# Side-chain replacements in a minibinder against cytidylate kinase

The starting design is a 64-residue minibinder that lays its first and third helices against a largely helical surface of cytidylate kinase from Buchnera aphidicola.

Target sequence: MINKIPVITIDGPSGVGKSTLSKIISDKLNWSLLESGKIYRLVACLALKENISIIEKNIINLLNNLDDSLIKKKNINFFYNSRNINIISEISSQLSVYPRVRKILLKKQRLMRCLPGLIAEGRDMGTVVFPDAVLKFFLNADLKVRVKRRMLELKKNGYHANFQELFAQMKNRDERDQNRLISPLCAAKNAIILDSTNMSLLEVFGVLMKYIIKKIKI

Starting design: SLSFLDKYADELAERMKKYSDNSEEGMKNAIKELKEELEEEPDSEFLKKVVSVYESFYKDYYEN

Co-folded model of the target and the binder:
């Protein structure tokens, strides 16, 4: 087997802390970070800005003209506000089921792989994008716990959320992600599955770093 | 050696379990106590890393 630049993947549904964990891990390792969901939200933001209808053909044309430097982290959050944050989230979820969109973004995501290594967080990082990752995590938690965590996050940022509405939204998102024909949300066969229902994110971080330190000699 | 790295990994996990309160006061208290330990062992690279991790979590949760 040819040795490749190491990739660590962190997959799971919304509300399990992937973003927080992946940011801190990548910073401590001085590794690159791929946040797959941010790429889809960037495409959604660009489609809204350019008044592009959300059909696969139009999004493919948008992607073919996209400068790869725009995938970089600093440019992603220009258009988030209270009026469009929910619309951007819904559009990005719709885009994620288009097979040709996923195929184009697969290539762009794989280009993020660089020395000394890559932390990739998303939903299909360990199954589809980086099946050869040296270490794969799948984070999960009970849906009610994830909803409560998401509500606290929204309230912290000044947004109002109703538990029953958010529960329905997140349940529907889980079903959509799990039922995609292309790149469904599921754990890779060799993933370490971690249920965080009764764990703080600090405890989850400790467990992840234990595996990382043992696998990656740093 | 690998044995040394395994010991550090286990110690890190135990510290994260000991200071697992994600509330703002819980994280502030953890940072305070860990910095006091670091003052007694100022050359400990392990304690520097643990403090840095807690500060990163605090910043992500409560300063953004």
């Amino acid at each position: 087997m040819i040795n490749k630049i190491p990739v660590i993947t962190i997959d799971g549904p919304s509300g399990v802390g992937k973003s927080t964990l992946s940011k801190i891990i990548s910073d401590k390792l001085n590794w690159s970070l791929l946040e797959s969901g941010k790429i889809y939200r960037l495409v959604a933001c660009l489609a809204l800005k350019e008044n592009i209808s959300i059909i696969e053909k139009n999004i493919i044309n948008l992607l073919n003209n996209l400068d790869d430097s725009l995938i970089k982290k600093k440019n992603i959050n220009f258009f988030y506000n209270s009026r469009n944050i929910n619309i951007i989230s819904e559009i990005s979820s719709q885009l994620s089921v288009y097979p040709r969109v996923r195929k184009i973004l697969l290539k762009k995501q794989r280009l993020m792989r660089c020395l000394p290594g890559l932390i990739a967080e998303g939903r299909d990082m360990g199954t589809v994008v980086f099946p050869d990752a040296v270490l794969k995590f799948f984070l999960n938690a009970d849906l009610k716990v994830r909803v409560k965590r998401r509500m606290l996050e929204l309230k912290k940022n000044g947004y109002h959320a109703n538990f029953q509405e958010l529960f329905a939204q997140m349940k529907n998102r889980d079903e959509r992600d799990q039922n995609r024909l292309i790149s469904p949300l599921c754990a890779a066969k060799n993933a370490i599955i971690l249920d965080s229902t009764n764990m703080s994110l600090l405890e989850v971080f400790g467990v992840l770093m234990k595996y990382i330190i043992k696998k990656i000699k740093i | 050696s690998l044995s040394f790295l395994d010991k550090y990994a286990d110690e890190l996990a135990e510290r994260m379990k000991k200071y697992s309160d994600n509330s703002e006061e819980g994280m502030k208290n953890a940072i305070k106590e860990l910095k006091e330990e670091l003052e007694e062992e100022p050359d400990s690279e392990f304690l520097k890393k643990v403090v840095s991790v807690y500060e990163s979590f605090y910043k992500d949760y409560y300063e953004n």

Binder helix 1 follows the target helix that carries Leu202, Gly206, Met209 and Lys210. Helix 3 meets target Thr20, Ile24 and Lys28 and reaches across to Leu201, Leu202 and Phe205. All structures and changes in binding described here are predictions, not measurements. Each candidate is made from the running best and compared with it, and every replacement is in the binder.

## Helix 3 and helix 1

The first candidate is Asp60Glu, in helix 3, where the aspartate rests against target Thr20 and hydrogen-bonds to it. For this binder, the replacement is predicted to help binding greatly. Glu60 gives up that hydrogen bond but stays against Thr20, forming salt bridges with target Lys23 and Lys156 and a backbone hydrogen bond to the latter. The extra methylene probably brings the carboxylate within reach of both lysines. This becomes the running best.

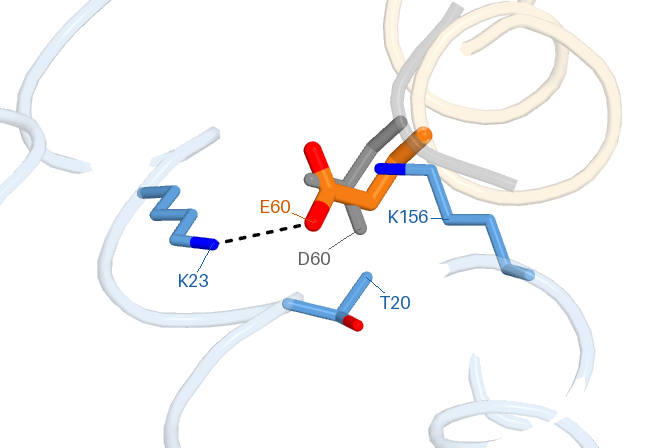
Asp60Glu, with the old side chain in gray, the new one in orange, and target Thr20, Lys23 and Lys156 in blue. These views use one predicted model apiece and draw its polar contacts as dashes; a bond that most other predictions lack is treated as absent in the text.

Leu5Phe alters a helix 1 residue that lies against target Ile213. If it is made, the binder is expected to bind the target worse. The ring touches target Ile213 and Lys217, but binder Ala9 and Asp10 lose their contacts with target Lys214, including a salt bridge. The bulkier side chain may nudge this end of the helix out of place.

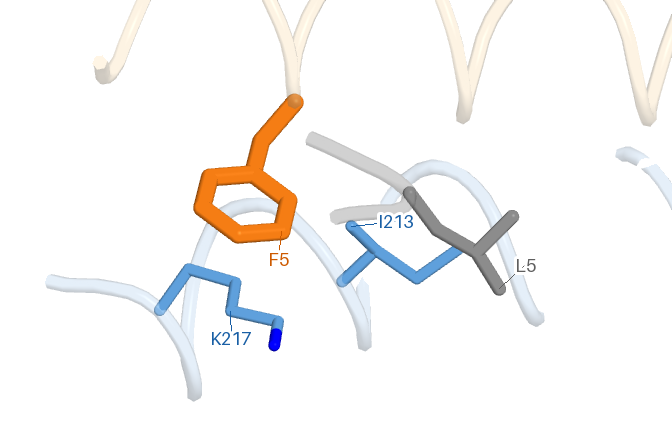
Leu5Phe beside target Ile213 and Lys217, with the old binder laid onto the new pose.

Ala13Asn + Ser56Lys changes both helices. Binder Ala13 sits against target Gly206 and Lys210, while binder Ser56 touches target Ile24 and hydrogen-bonds to Lys28. Model output for the pair: severely impaired binding to the target. No reliable pose emerges. A polar amide may be costly to bury, and a new lysine may be repelled by target Lys28, but the two effects cannot be separated.

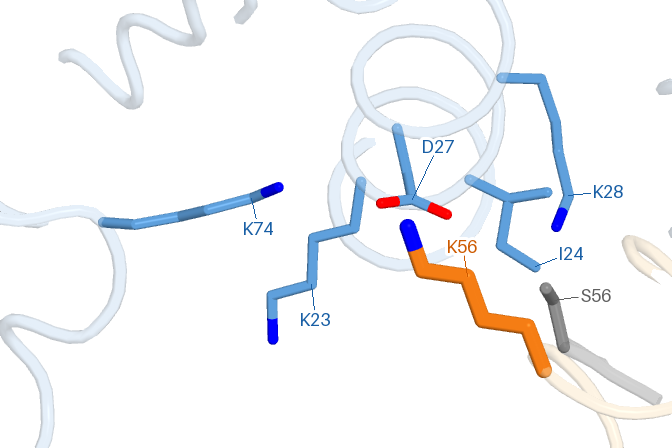
Ser56Lys laid onto the earlier design's pose, near target Lys23, Ile24, Asp27 and Lys28.

Val53Gln replaces a helix 3 valine that nestles against target Lys28 and Phe205. For this binder, it is predicted to hinder binding severely. The binder can no longer be placed with confidence. Glutamine probably brings a longer, polar group into a space suited to a compact hydrophobic one, and the running best keeps Val53.

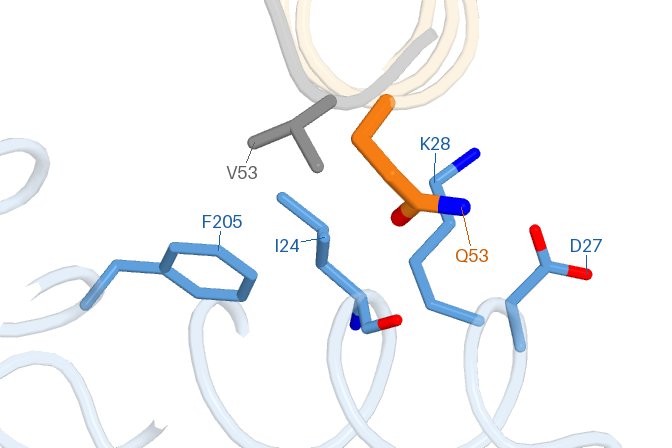
Val53Gln laid onto the earlier design's pose, with target Ile24, Asp27, Lys28 and Phe205.

## The loop after helix 1 and the C-terminal end

Asn22Asp lies in the loop after helix 1, where the asparagine only grazes target Leu202. With this replacement, the binder is expected to bind the target better. Asp22 settles against target Ser200 and Leu202, and binder Met16 regains a contact with target Phe205 that lapsed with Asp60Glu. Ser200 leads into a target helix, and a negative charge is generally favorable near a helix's N-terminus, which may explain the gain. Asp22 is carried forward.

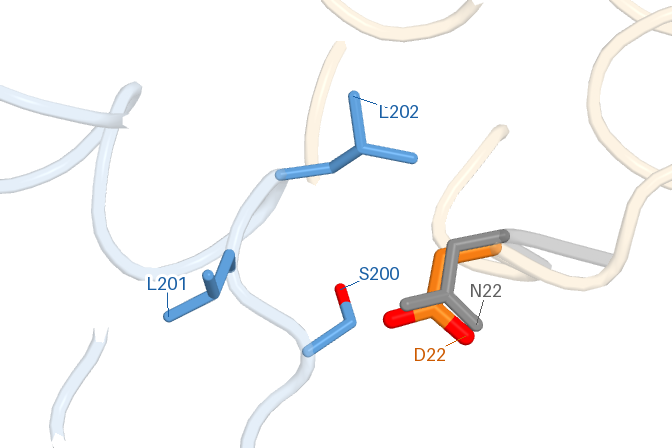
Asn22Asp with target Ser200, Leu201 and Leu202.

Asn64Gln lengthens the binder's terminal residue, which brushes target Lys156. Model output: essentially unaltered binding to the target. Gln64 hydrogen-bonds to the backbone of that lysine, but an exposed bond at a mobile chain end is probably worth little. Asn64 stays.

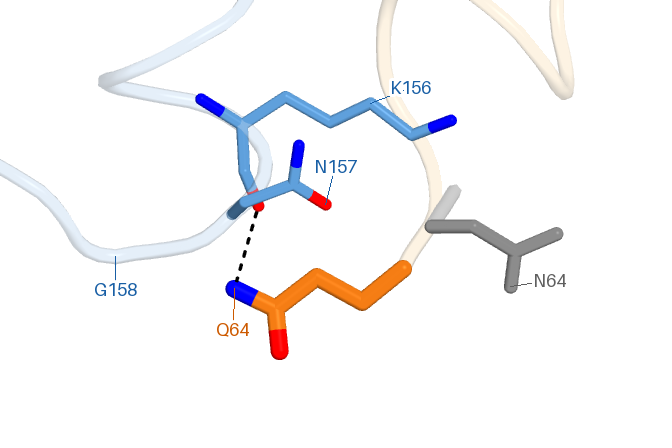
Asn64Gln with target Lys156, Asn157 and Gly158.

Tyr62Glu changes a helix 3 residue that has no lasting contact with the target. For this binder, it is predicted to be binding-neutral. Glu62 also stays clear of the target, and the contacts gained and lost elsewhere appear to balance. The running best is unchanged.

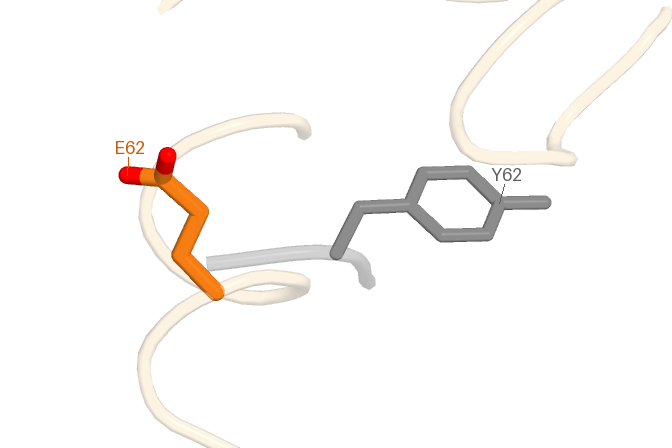
Tyr62Glu, with no target residue close enough to be drawn.

## The middle of helix 1 and the interface rim

Ala13Val enlarges the helix 1 residue that faces target Gly206. If it is made, the binder is expected to bind the target better. Val13 touches both Gly206 and Lys210 on the target. Binder Leu12 also reaches target Gly206, and binder Tyr61 reaches target Thr20. Glycine leaves a hollow in a helix surface, and a slightly larger nonpolar side chain plausibly fills it. Val13 joins the running best.

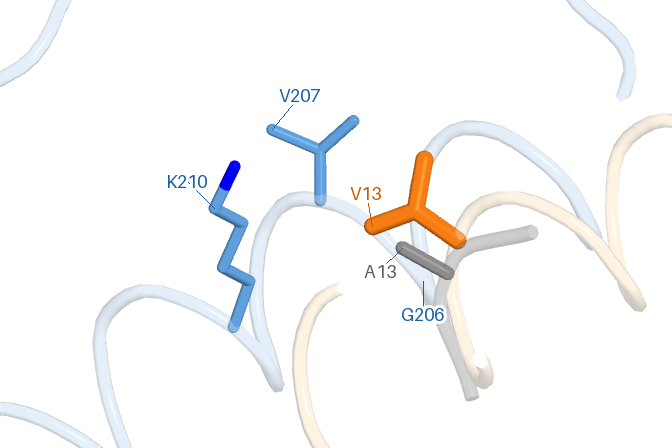
Ala13Val with target Gly206, Val207 and Lys210.

Asn64Val puts a hydrophobic residue at the terminus, where asparagine lightly touches target Lys156. The model output shows binding to the target about unaltered. Valine is just as loosely engaged, although binder Lys59 gains a backbone hydrogen bond to target Lys156. The position seems too peripheral to matter much, and the replacement is not kept.

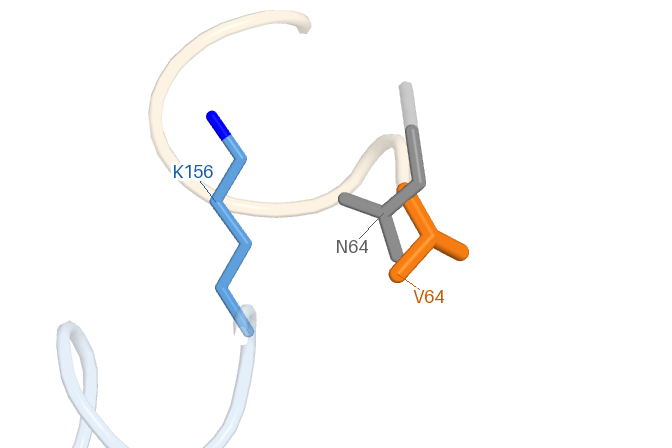
Asn64Val beside target Lys156.

Leu12Lys replaces a helix 1 leucine that rests on target Gly206 and Met209. For this binder, the computed effect is to hinder binding severely. There is no trustworthy pose to inspect. The likely cost is a charge placed on a nonpolar patch, close to the target's own Lys210 and Lys214. Leu12 stays.

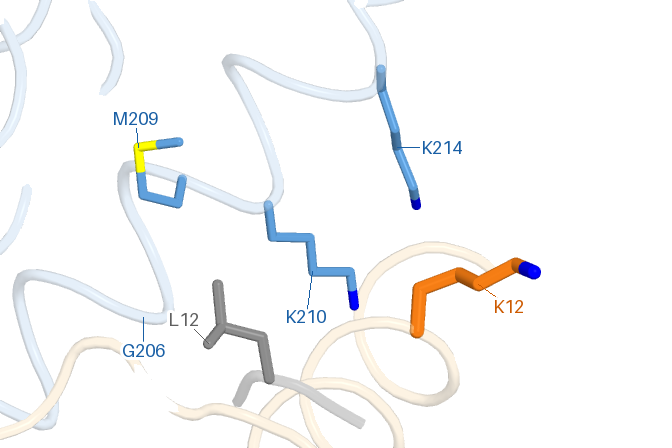
Leu12Lys laid onto the earlier design's pose, with target Gly206, Met209, Lys210 and Lys214.

In Lys17His + Tyr61Gln, the old lysine skims target Glu203 and the old tyrosine leans on target Thr20 and Leu201. If both replacements are made, the binder is expected to bind about equally well. His17 hydrogen-bonds to target Glu203, while Gln61 keeps only glancing contact with target Thr20, Lys156 and Leu201. A gain may offset a loss, or neither may matter much. The pair is not carried forward.

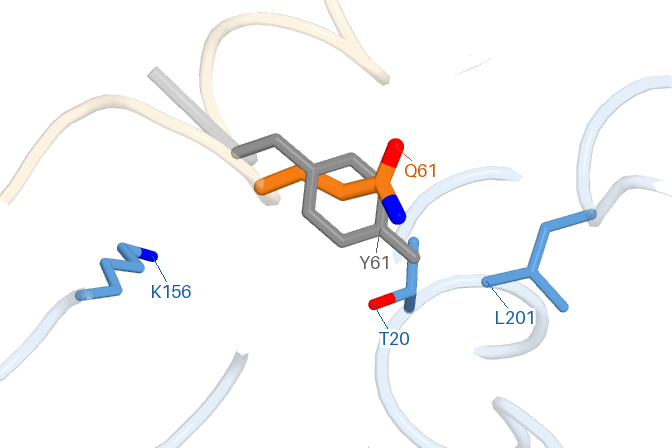
Tyr61Gln with target Thr20, Lys156 and Leu201.

Met16Ile changes the helix 1 residue lying across target Leu202 and Phe205. Model output: greatly impaired binding to the target. Ile16 touches target Leu202 and Glu203 but misses Phe205. Binder Leu12 also comes away from target Gly206 and Met209, and binder Ala9 from target Ile213. Hydrophobicity alone seems insufficient, and the fit of the helix may depend on methionine's long, flexible, unbranched shape. Met16 is retained.

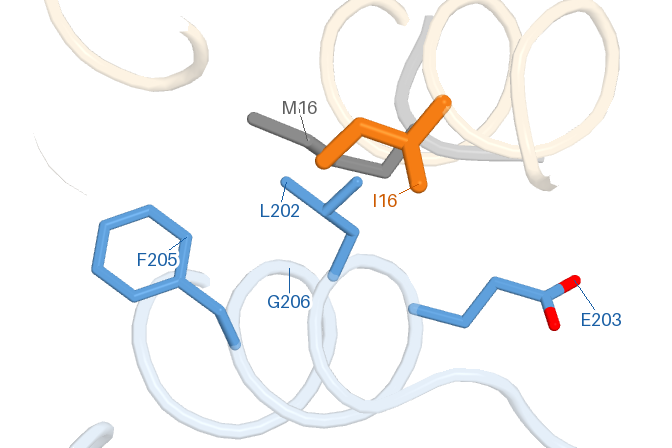
Met16Ile with target Leu202, Glu203, Phe205 and Gly206.

Lys49Phe + Tyr61Leu alters two parts of helix 3. Binder Lys49 has no stable target contact, while Tyr61 lies on target Thr20 and Leu201. For this binder, the pair is predicted to help binding. Phe49 lies against target Lys28, and Leu61 only grazes target Thr20, Lys156 and Leu201. Elsewhere, binder Leu2 meets target Leu29, binder Asp22 hydrogen-bonds to the backbone of target Leu201, and binder Glu63 makes a backbone hydrogen bond to target Lys156. A ring covering the lysine's hydrocarbon stem is a plausible benefit, though neither replacement is tested alone. Both enter the running best.

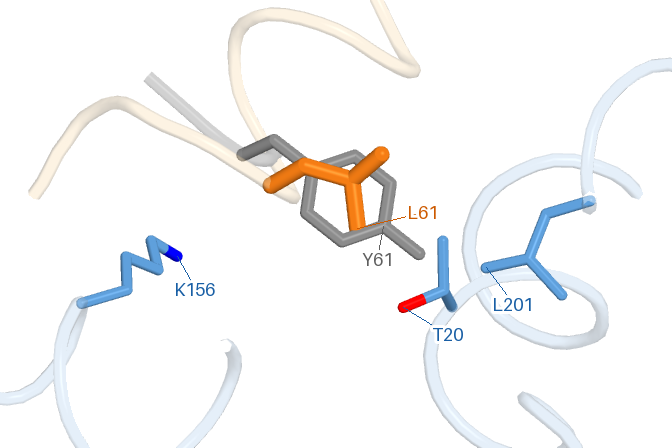
Tyr61Leu with target Thr20, Lys156 and Leu201.

In Met16Trp + Ser20Thr, the methionine covers target Leu202 and Phe205, and the loop serine touches target Glu203 and makes a backbone hydrogen bond to Ser200. With both replaced, the binder is expected to bind the target worse. Trp16 spreads over target Leu202, Glu203, Phe205 and Gly206, but Thr20 disengages. Binder Ala9 leaves target Lys210 and Ile213, and binder Val13 leaves target Gly206. The large ring may prop helix 1 away, and the lost loop contacts may also contribute. Neither replacement is kept.

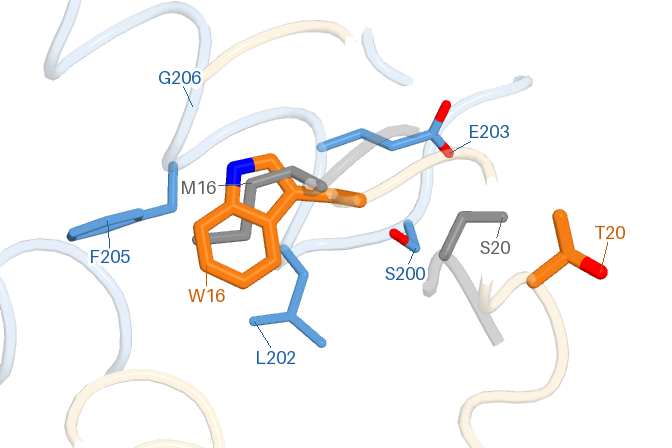
Met16Trp + Ser20Thr with target Ser200, Leu202, Glu203, Phe205 and Gly206.

Met16Trp + Glu60Thr replaces the same methionine along with the glutamate that engages target Thr20, Lys23 and Lys156. Model output for this pair: greatly impaired binding to the target. Trp16 sits as before, and binder Ala9 and Val13 lose the same contacts, which points to tryptophan as the source of that shift. Thr60 still meets target Thr20 and Lys156 but cannot form the salt bridge to Lys23, which may explain the larger drop. The running best stands.

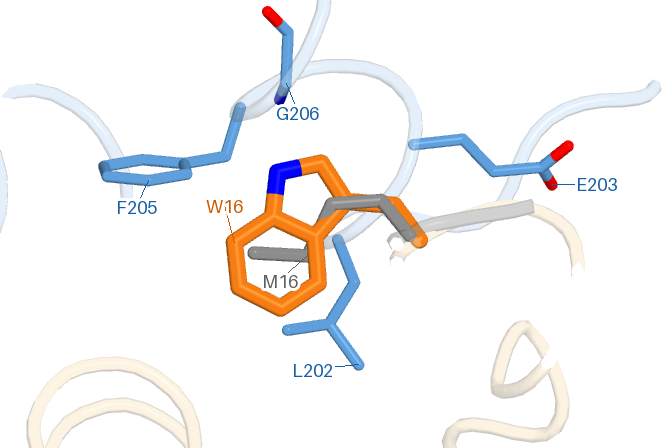
Met16Trp with target Leu202, Glu203, Phe205 and Gly206.

## The chain ends and the face of helix 3

In Asp6Val + Glu63Asp, the helix 1 aspartate just reaches target Ile213, and the glutamate makes a backbone hydrogen bond to target Lys156. For this binder, the pair is computed to be binding-neutral. Val6 sits more closely on target Ile213 and Asp63 preserves the hydrogen bond, while binder Ala9 loses target Lys210. These small shifts may cancel, and the pair is set aside.

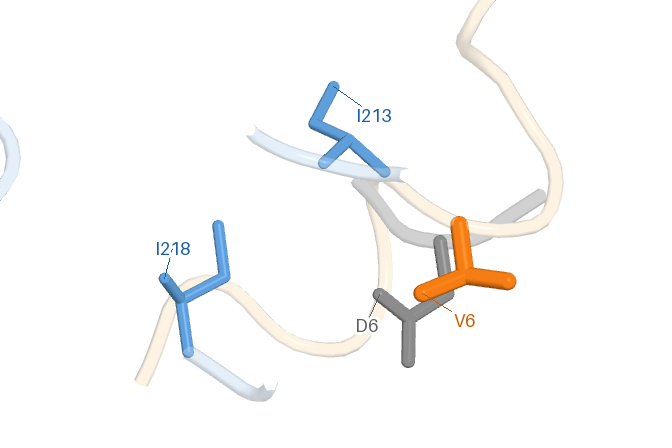
Asp6Val with target Ile213 and Ile218.

Phe57Met replaces a helix 3 ring surrounded by target Thr20, Leu21, Ile24, Leu201, Leu202 and Phe205. If it is made, the binder is expected to bind about equally well. Met57 keeps only target Ile24, Leu201 and Leu202, so the contacts do not readily explain the result. A flexible hydrophobic chain may fill enough of the space. Phe57 stays.

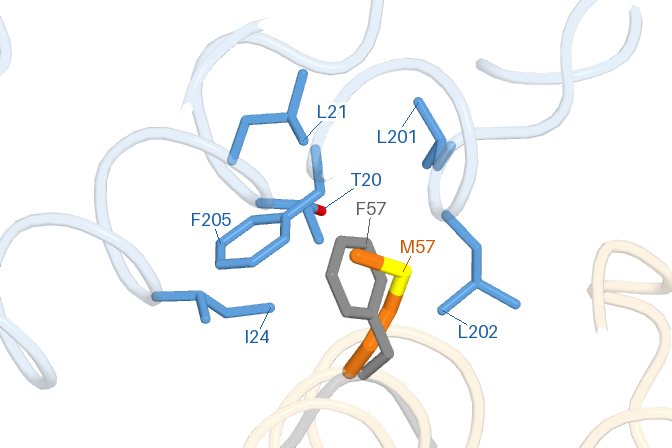
Phe57Met among target Thr20, Leu21, Ile24, Leu201, Leu202 and Phe205.

Ser3Asp sits at the start of helix 1, where serine makes faint contact with target Ile218. The model output is practically unaltered binding to the target. Aspartate makes the same faint contact and probably remains mostly in solvent. It is not carried forward.

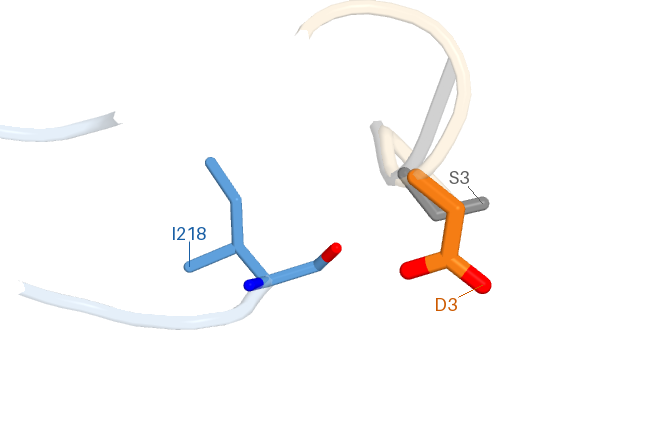
Ser3Asp beside target Ile218.

## The whole interface

The best design overall carries Ala13Val + Asn22Asp + Lys49Phe + Asp60Glu + Tyr61Leu. It is predicted to bind far better than the starting design, and its interface is modelled with confidence.

Final design: SLSFLDKYADELVERMKKYSDDSEEGMKNAIKELKEELEEEPDSEFLKFVVSVYESFYKELYEN

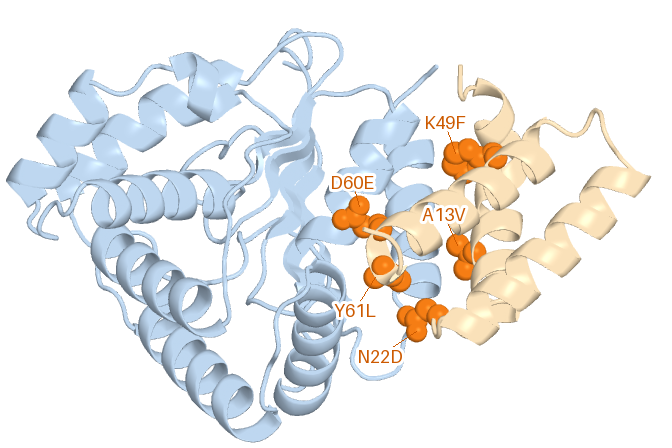
The final complex, with the target in pale blue, the binder in pale orange and the side chains that differ from the start as orange spheres.

The predictions favor a closely fitted nonpolar center. On binder helix 1, that means leucine at 12 against target Met209, valine at 13 over target Gly206, and flexible methionine at 16 across target Leu202 and Phe205. On helix 3, it means compact valine at 53 and a sizable hydrophobic residue at 57, where phenylalanine and methionine fare alike. Binder Ser56 offers a hydrogen bond to target Lys28, and phenylalanine at 49 beside that lysine is favored, at least together with leucine at 61.

Around this center, the predictions favor well-placed acids: glutamate at binder position 60, long enough to reach target Lys23, and aspartate at 22, near the start of the target helix following Ser200. The replacements tried at binder positions 3, 6, 62, 63 and 64 make little computed difference. The changes to avoid are lysine at 12, glutamine at 53, isoleucine at 16 and phenylalanine at 5. On the evidence of paired replacements only, the predictions also argue against tryptophan at 16, threonine at 20 or 60, and asparagine at 13 together with lysine at 56.